Nanobody mutations at a helical site on a transposase

The target is a transposase from Eubacteriales, possibly just one domain of it.

Target sequence: MSKKRRTWSAQEKSEIVLEILREDQTLAEISKKYEIAQPVLSRWKADFINNMAAAFDKKGENVEKIRKQHEEEKEVL

The binder is a nanobody of 124 residues, with the starting sequence: QVQLVESGGGLVQAGGSLRLSCAASGRTSSILAMGWFRQAPGKEREFVAAIIPEIGITYYADSVKGRFTISRDNAKNTVYLQMNSLKPEDTAVYYCAAAALNTDYDDLAFDLYWGQGTQVTVSS

Co-folded model of the target and the binder:
Amino acid sequence: MSKKRRTWSAQEKSEIVLEILREDQTLAEISKKYEIAQPVLSRWKADFINNMAAAFDKKGENVEKIRKQHEEEKEVL
Amino acid sequence: QVQLVESGGGLVQAGGSLRLSCAASGRTSSILAMGWFRQAPGKEREFVAAIIPEIGITYYADSVKGRFTISRDNAKNTVYLQMNSLKPEDTAVYYCAAAALNTDYDDLAFDLYWGQGTQVTVSS
Repeated sequence: MSKKRRTWSAQEKSEIVLEILREDQTLAEISKKYEIAQPVLSRWKADFINNMAAAFDKKGENVEKIRKQHEEEKEVL
Repeated sequence: QVQLVESGGGLVQAGGSLRLSCAASGRTSSILAMGWFRQAPGKEREFVAAIIPEIGITYYADSVKGRFTISRDNAKNTVYLQMNSLKPEDTAVYYCAAAALNTDYDDLAFDLYWGQGTQVTVSS
């Protein structure tokens, strides 16, 4: 059997980041709980926040540009 | 994949209140954040409020802080924007937005979905 867990799904990462955001536990406690290094958890939290902030940026430009590119590539009505 | 329908807009006098609703349907289990933006004529769309429904954390633009409250009903996949002490400068089309986790990849990436908007007009 593998000793894994070298890959986490987006769903798993998001659930762990939500635990971090609740601030019920320290990053060190969550690191120990899941056996994930603190720098990795910090990176996941940063990715989560940055991608959400881009979506909810006052101007919304970055996300809207990406969405438009997607629509143009699909060539859907 | 995710459809958003806003309701509750209308005409109200300054100082009044309105409650907007945004109901999500489709693949709603992947939604991690919902929020409101607004766009006044001739202006860029601006952030108003957001919530992470699973954990209840909220965010507000400075211009609405203390007057607007975002909340959720997770059983109905709906968020609300309670707008109190309305001012003429709050007049805009209000758009609901949702950020849904893109599970095609292992990275934390999100697809954004927008509603069609609901008009709020505050007369002096």

The site is mostly helical. It combines hydrophobic target residues, including Leu18, Leu21, Trp44, Phe48, Met52 and Phe56, with polar ones such as Lys13, Arg22 and Asn51. The nanobody meets it with its three binding loops, CDR1 to CDR3, and part of its framework. Numbering is sequential along each chain and follows no antibody scheme.

All structures and binding effects here are computed estimates that await experimental confirmation. Each mutant is made from, and compared with, the best design so far, called the baseline.

1. The mutant p.Asp106Ile/p.Leu112Trp changes CDR3, where Asp106 makes a backbone hydrogen bond to target Lys13 and Leu112 rests against target Ala55. Set against the baseline, it is a weaker predicted binder. Its position on the target cannot be modelled reliably. Tryptophan may be too bulky at 112, but either mutation could be responsible.

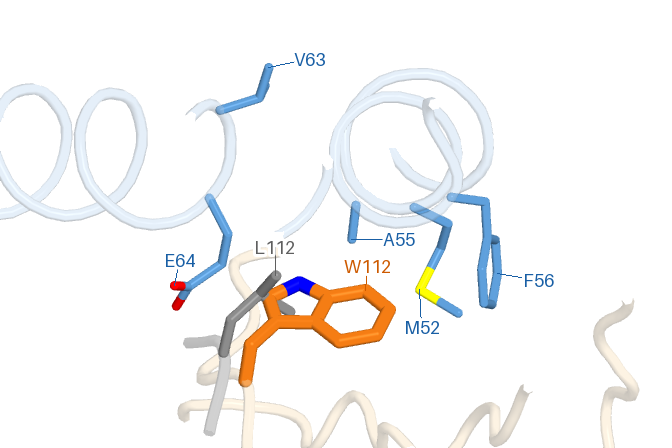
The p.Leu112Trp mutation, with the old side chain gray, the new one orange, and target residues including Met52, Ala55 and Phe56 blue. Dashes in these pictures mark polar contacts in a single prediction; a bond that most other predictions lack is treated as absent in the text.

2. In p.Asn102Ser, serine replaces a CDR3 asparagine that only grazes target Ala10. The prediction marks this as a far worse binder. No dependable complex emerges, and so faint an original contact does not explain the loss.

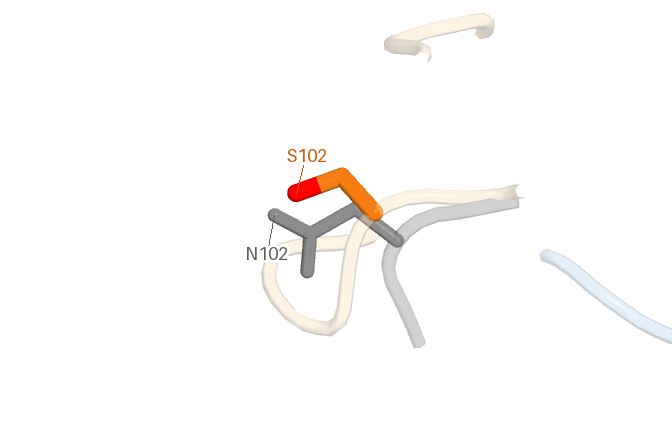
The p.Asn102Ser mutant laid onto the baseline pose, with no target residue close enough to draw.

3. CDR3 residue Leu101 lies against target Ala10 and Gln11, and Leu112 against target Ala55. Swapping in p.Leu101Val/p.Leu112Phe is expected to leave a much weaker binder. Its placement is uncertain. Valine may fall short of its partners, or phenylalanine may crowd its own.

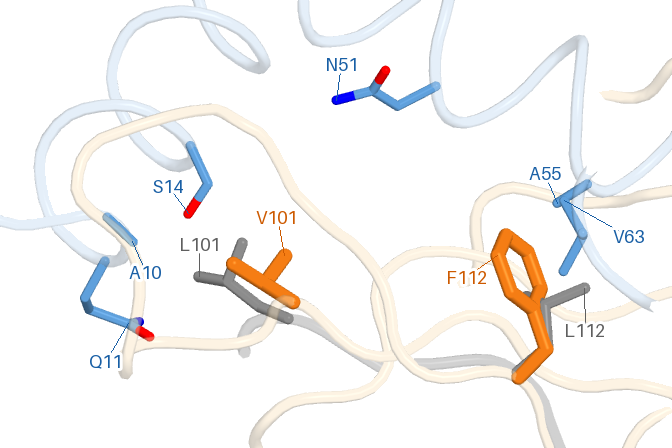
The p.Leu101Val/p.Leu112Phe mutant on the baseline pose, with target Ala10, Gln11 and Ala55.

4. Next is p.Asp106Met/p.Leu108Val. Asp106 has its backbone bond to target Lys13, while Leu108, also in CDR3, nestles among target Lys13, Ser14, Trp44, Asp47 and Phe48 and makes a backbone hydrogen bond to target Asn51. The nanobody is now predicted to bind less readily. Both backbone bonds survive, and binder Asp107 gains a salt bridge to target Lys13, but the pose shifts and Val108 loses the leucine's packing. Valine is probably too short for this pocket.

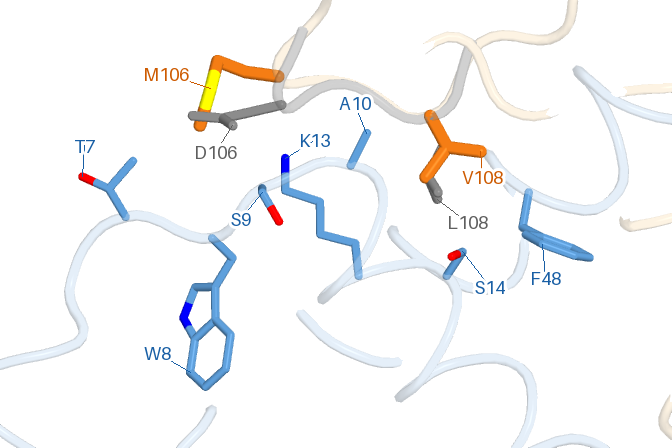
The p.Asp106Met/p.Leu108Val mutations near target Lys13, Ser14 and Phe48, with the old binder laid onto the new pose.

5. The mutant p.Ala99Gly/p.Asp106Tyr removes a CDR3 methyl group touching target Met52 and replaces the aspartate bonded to target Lys13. Against the baseline, it is computed to be a roughly equivalent binder and is not kept. Gly99 and Tyr106 merely brush target Met52 and Ala10, respectively. Binder Ala97, Leu112 and Trp114 take over contact with target Phe56 from binder Ala33, and binder Glu54 loses its salt bridge to target Arg22. Gains and losses may cancel.

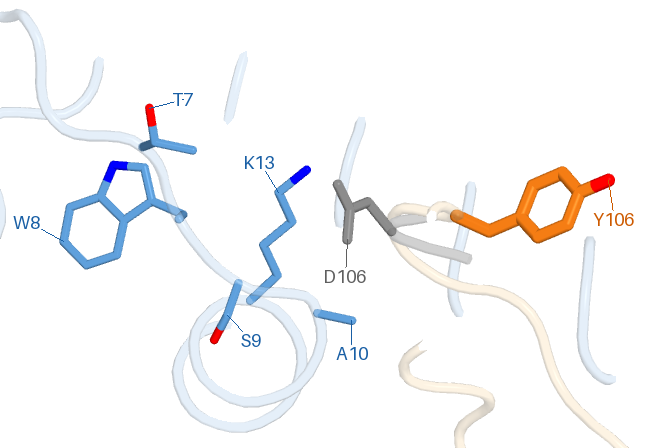
The p.Asp106Tyr mutation with target Trp8, Ala10 and Lys13.

6. With p.Ala99Val, the same alanine beside target Met52 becomes larger and branched. The computed verdict is a worse binder. No trustworthy arrangement is found, so crowding at this position is only an inference.

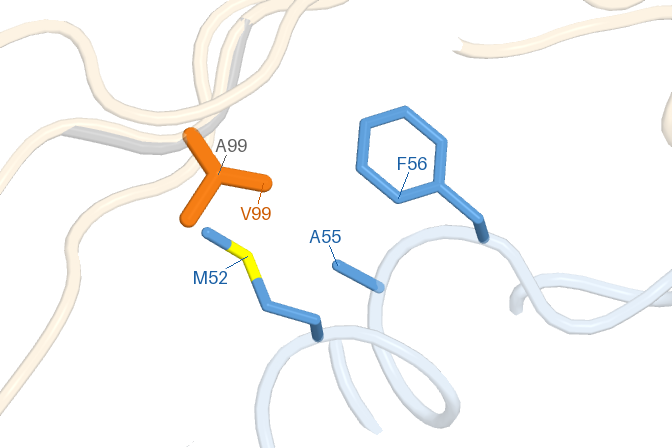
The p.Ala99Val mutant on the baseline pose, with target Met52, Ala55 and Phe56.

7. Binder Leu108 fills the pocket that includes target Trp44 and Phe48. Swapping in p.Leu108Tyr is predicted to leave a far weaker binder. The complex is poorly defined. The pocket may not accommodate tyrosine's length, or may bury its hydroxyl without a hydrogen-bond partner.

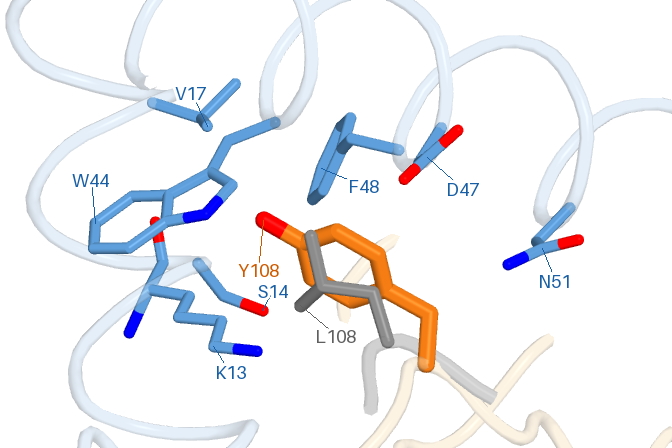
The p.Leu108Tyr mutation with target Val17, Trp44 and Phe48.

8. The mutant p.Tyr105Phe/p.Leu108Phe changes that pocket leucine along with a CDR3 tyrosine that skims target Ala10. The nanobody is now predicted to bind more readily, and this becomes the baseline. Phe105 remains peripheral, whereas Phe108 keeps the leucine's contacts and adds target Val17. Binder Ala99 and Leu112 reach target Phe56 as binder Ala33 leaves it, and binder Trp114 reaches target Lys59. A ring without a hydroxyl plausibly fills the pocket better, although neither mutation is tested alone.

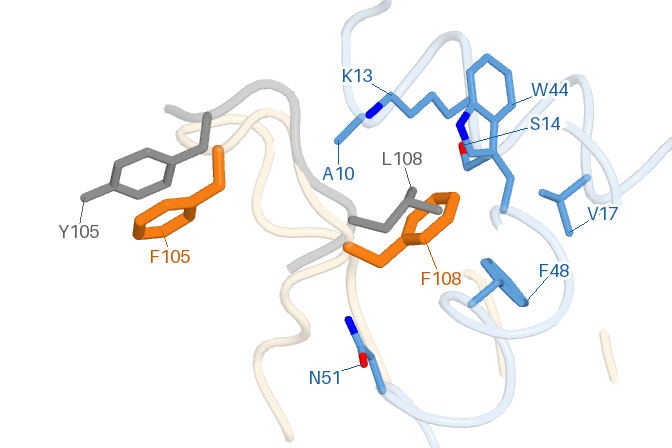
The p.Tyr105Phe/p.Leu108Phe mutations with target Ala10, Val17, Trp44 and Phe48.

9. In p.Ile55Leu/p.Asp107Asn, the CDR2 isoleucine being replaced lies across target Leu18, Leu21 and Arg22, and the CDR3 aspartate lightly touches target Ala10 and Lys13. Set against the baseline, the mutant is a weaker predicted binder. Leu55 keeps the same partners, but Asn107 loses target Lys13, and binder Glu54 leaves target Leu18. Removing a negative charge near lysine may contribute, as may the altered branching at 55.

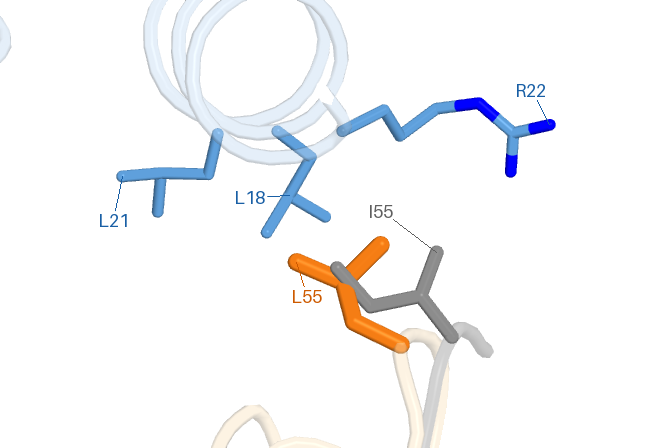
The p.Ile55Leu mutation with target Leu18, Leu21 and Arg22.

10. The single mutation p.Leu112Phe replaces a leucine that now contacts target Ala55, Phe56 and Lys59. The prediction reads as a much worse binder. No reliable pose results. A rigid ring probably fits poorly here, which agrees with mutants 1 and 3, both aromatic at 112.

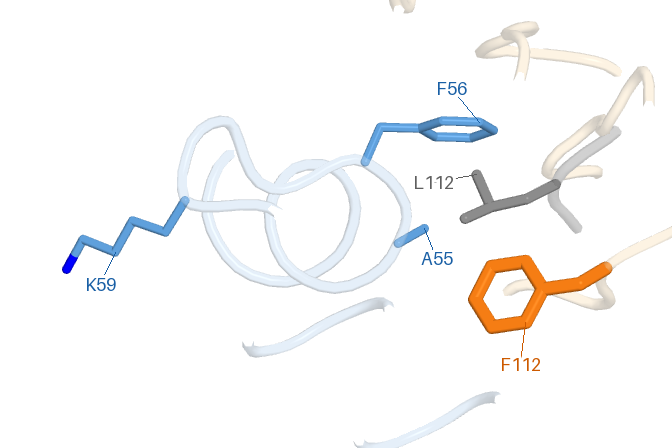
The p.Leu112Phe mutation with target Ala55, Phe56 and Lys59.

11. Binder Ile55 contacts target Leu18, Leu21 and Arg22, while Phe110 in CDR3 sits against target Phe48, Asn51 and Met52. Swapping in p.Ile55Val/p.Phe110Tyr is expected to give a stronger binder, and both mutations are carried forward. Val55 retains target Leu21 and Arg22. Tyr110 stays against target Asn51 and Met52 and hydrogen-bonds to the backbone of target Phe48. That bond may help, but its effect is not separated from the valine's.

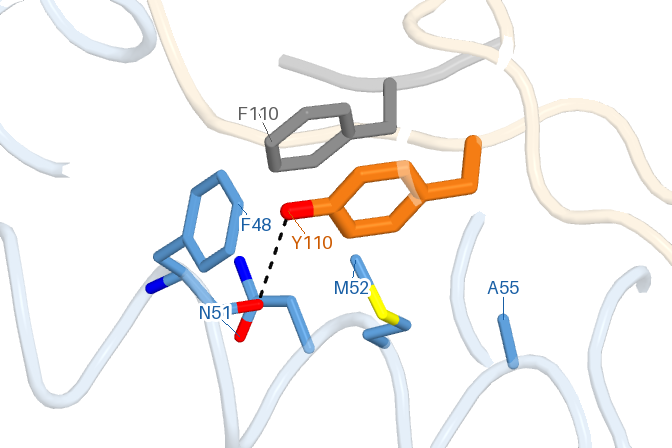
The p.Phe110Tyr mutation with target Phe48, Asn51 and Met52.

12. The mutant p.Glu54Leu/p.Phe108Leu returns the pocket residue to leucine and removes a CDR2 glutamate that touches target Leu18 and forms a salt bridge with target Arg22. The nanobody is now predicted to bind far less readily. Its placement is unresolved. Leucine cannot make the salt bridge at 54 and presumably fills less of the pocket at 108.

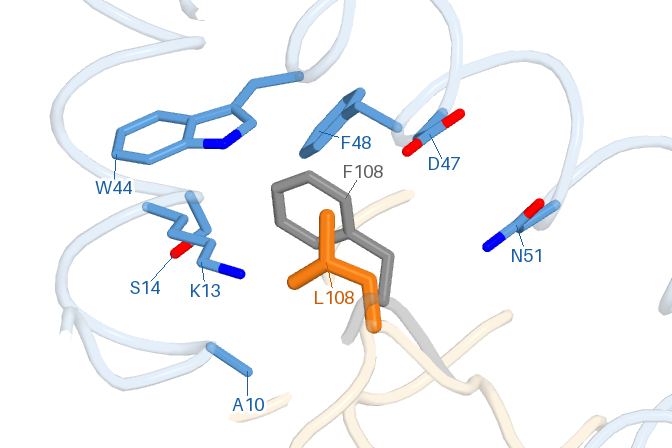
The p.Phe108Leu mutation on the baseline pose, with target Lys13, Trp44 and Phe48.

13. The mutation p.Glu54Lys reverses the charge paired with target Arg22. Set against the baseline, the mutant is predicted to be about equivalent and is not kept. Lys54 touches target Leu18 but loses target Arg22, and binder Val55 leaves target Leu21. The salt bridge thus seems dispensable, which casts suspicion on position 108 in mutant 12, though leucine at 54 could carry its own cost.

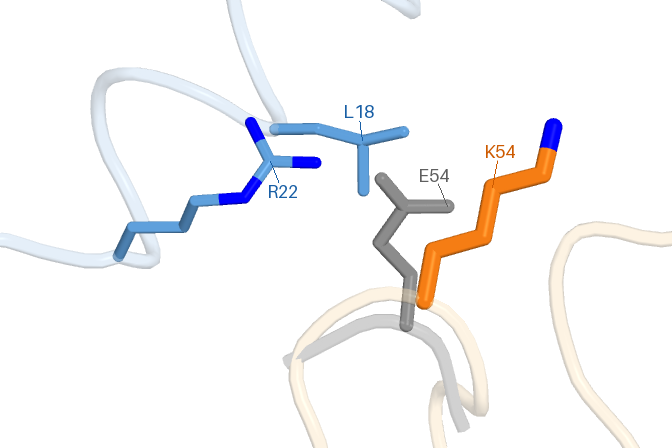
The p.Glu54Lys mutation with target Leu18 and Arg22.

14. In p.Ala98Met/p.Tyr110Lys, the residues replaced are a CDR3 alanine just within reach of target Phe56 and the tyrosine engaging target Phe48, Asn51 and Met52. The computed result is a far worse binder, with no well-defined complex. Lysine may substitute poorly for a packed ring, and methionine may lack room.

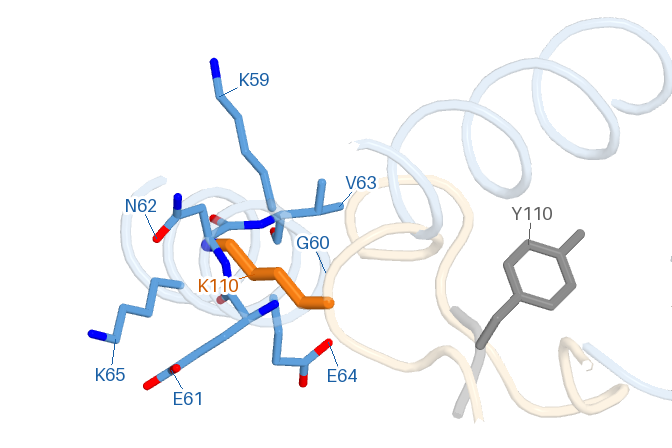
The p.Tyr110Lys mutation on the baseline pose, with target residues Lys59 through Lys65.

15. Binder Tyr110 bonds to the backbone of target Phe48 and leans on target Asn51 and Met52. Swapping in p.Tyr110Val is predicted to leave a much weaker binder. Of those partners, Val110 keeps only Met52. Binder Glu44 gains a salt bridge to target Lys59 and binder Phe108 settles against target Asn51, but these apparently cannot make up for the ring.

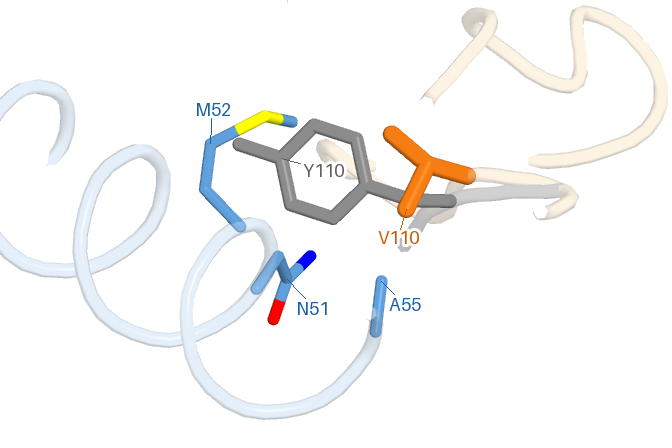
The p.Tyr110Val mutation near target Asn51, Met52 and Ala55, with the old binder laid onto the new pose.

16. The mutation p.Ala109Val enlarges a CDR3 residue with no persistent target contact. The nanobody is now predicted to bind more readily, and the mutant becomes the baseline. Val109 has no lasting contact either, so contacts do not explain the gain. Its branched side chain might steady the loop between Phe108 and Tyr110.

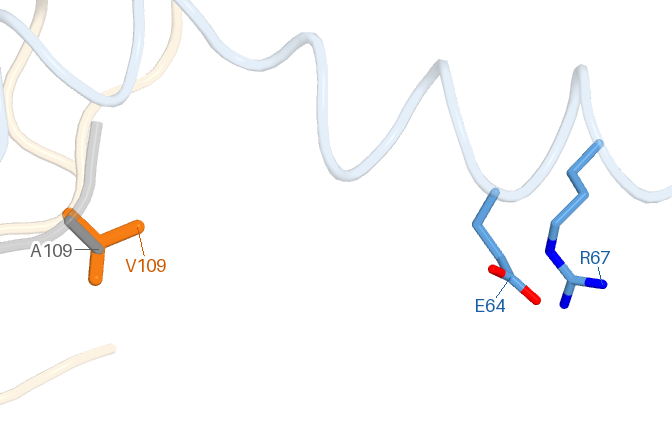
The p.Ala109Val mutation with target Glu64 and Arg67.

17. The mutant p.Leu32His/p.Tyr110Phe replaces a CDR1 leucine touching target Phe48 and removes the hydroxyl bonded to that residue's backbone. Against the baseline, it is modelled as a roughly equivalent binder and is not kept. His32 contacts target Ser14 and Phe48, while Phe110 packs without the hydrogen bond. Binder Ala33 replaces binder Trp114 against target Phe56, and binder Ile52 reaches target Met52. Either the hydroxyl matters little or the new contacts compensate.

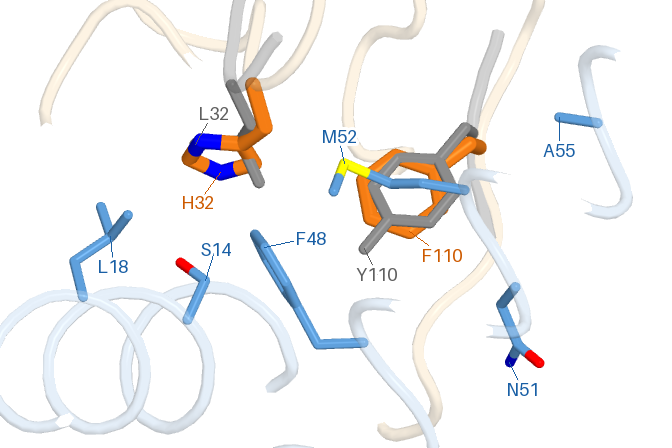
The p.Leu32His/p.Tyr110Phe mutations with target Ser14, Phe48, Asn51 and Met52.

18. In p.Val55Tyr/p.Ala99Phe, rings replace a valine now lying against target Leu18 and Arg22 and an alanine against target Met52 and Phe56. The prediction marks a far worse binder, which cannot be placed with confidence. Crowding is plausible at either position, and at 99 it would agree with mutant 6.

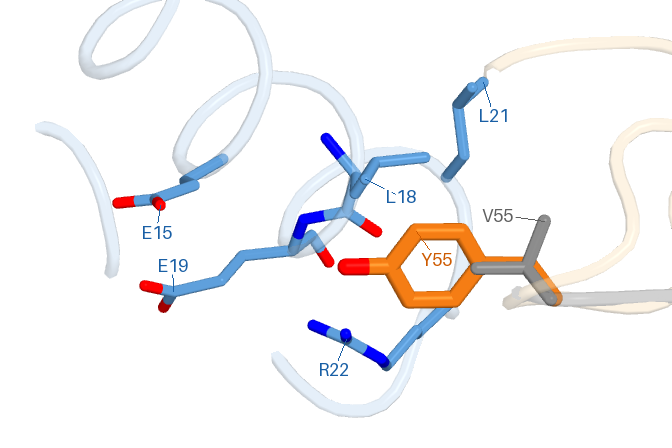
The p.Val55Tyr mutation on the baseline pose, with target Leu18, Leu21 and Arg22.

The best design is mutant 16, which carries p.Ile55Val/p.Tyr105Phe/p.Leu108Phe/p.Ala109Val/p.Phe110Tyr. It is predicted to bind far better than the starting nanobody, and its interface is modelled with moderate confidence.

Final sequence: QVQLVESGGGLVQAGGSLRLSCAASGRTSSILAMGWFRQAPGKEREFVAAIIPEVGITYYADSVKGRFTISRDNAKNTVYLQMNSLKPEDTAVYYCAAAALNTDFDDFVYDLYWGQGTQVTVSS

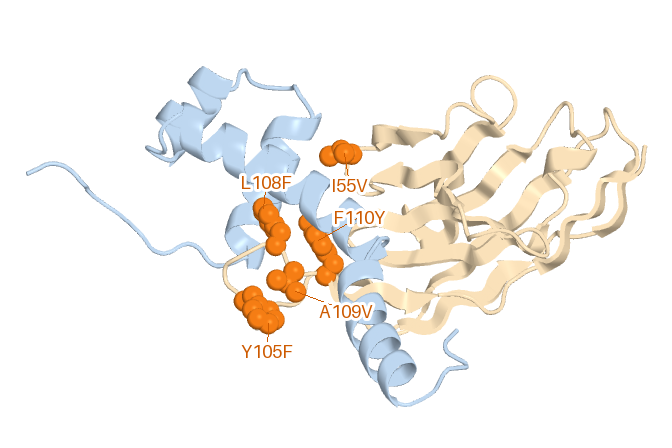
The whole final complex, with the target pale blue, the binder pale orange, and side chains that differ from the start as orange spheres.

For this target, the predictions favor an interface carried by two CDR3 rings. Binder position 108 does best with phenylalanine in the pocket lined by target Val17, Trp44 and Phe48. Position 110 calls for tyrosine, or perhaps phenylalanine, against target Asn51 and Met52. Between them, valine is preferred to alanine at 109.

Around this core, the predictions favor modest aliphatic side chains: alanine at 99 and leucine at 112 near target Phe56, and valine at 55 near target Leu18 and Arg22, though that valine is only tested with a partner mutation. The charge at binder position 54 appears flexible. The changes to avoid, on these predictions, are tyrosine or a short side chain at 108, loss of the ring at 110, added bulk at 99, an aromatic residue at 112, and serine in place of Asn102, however little that asparagine touches the target.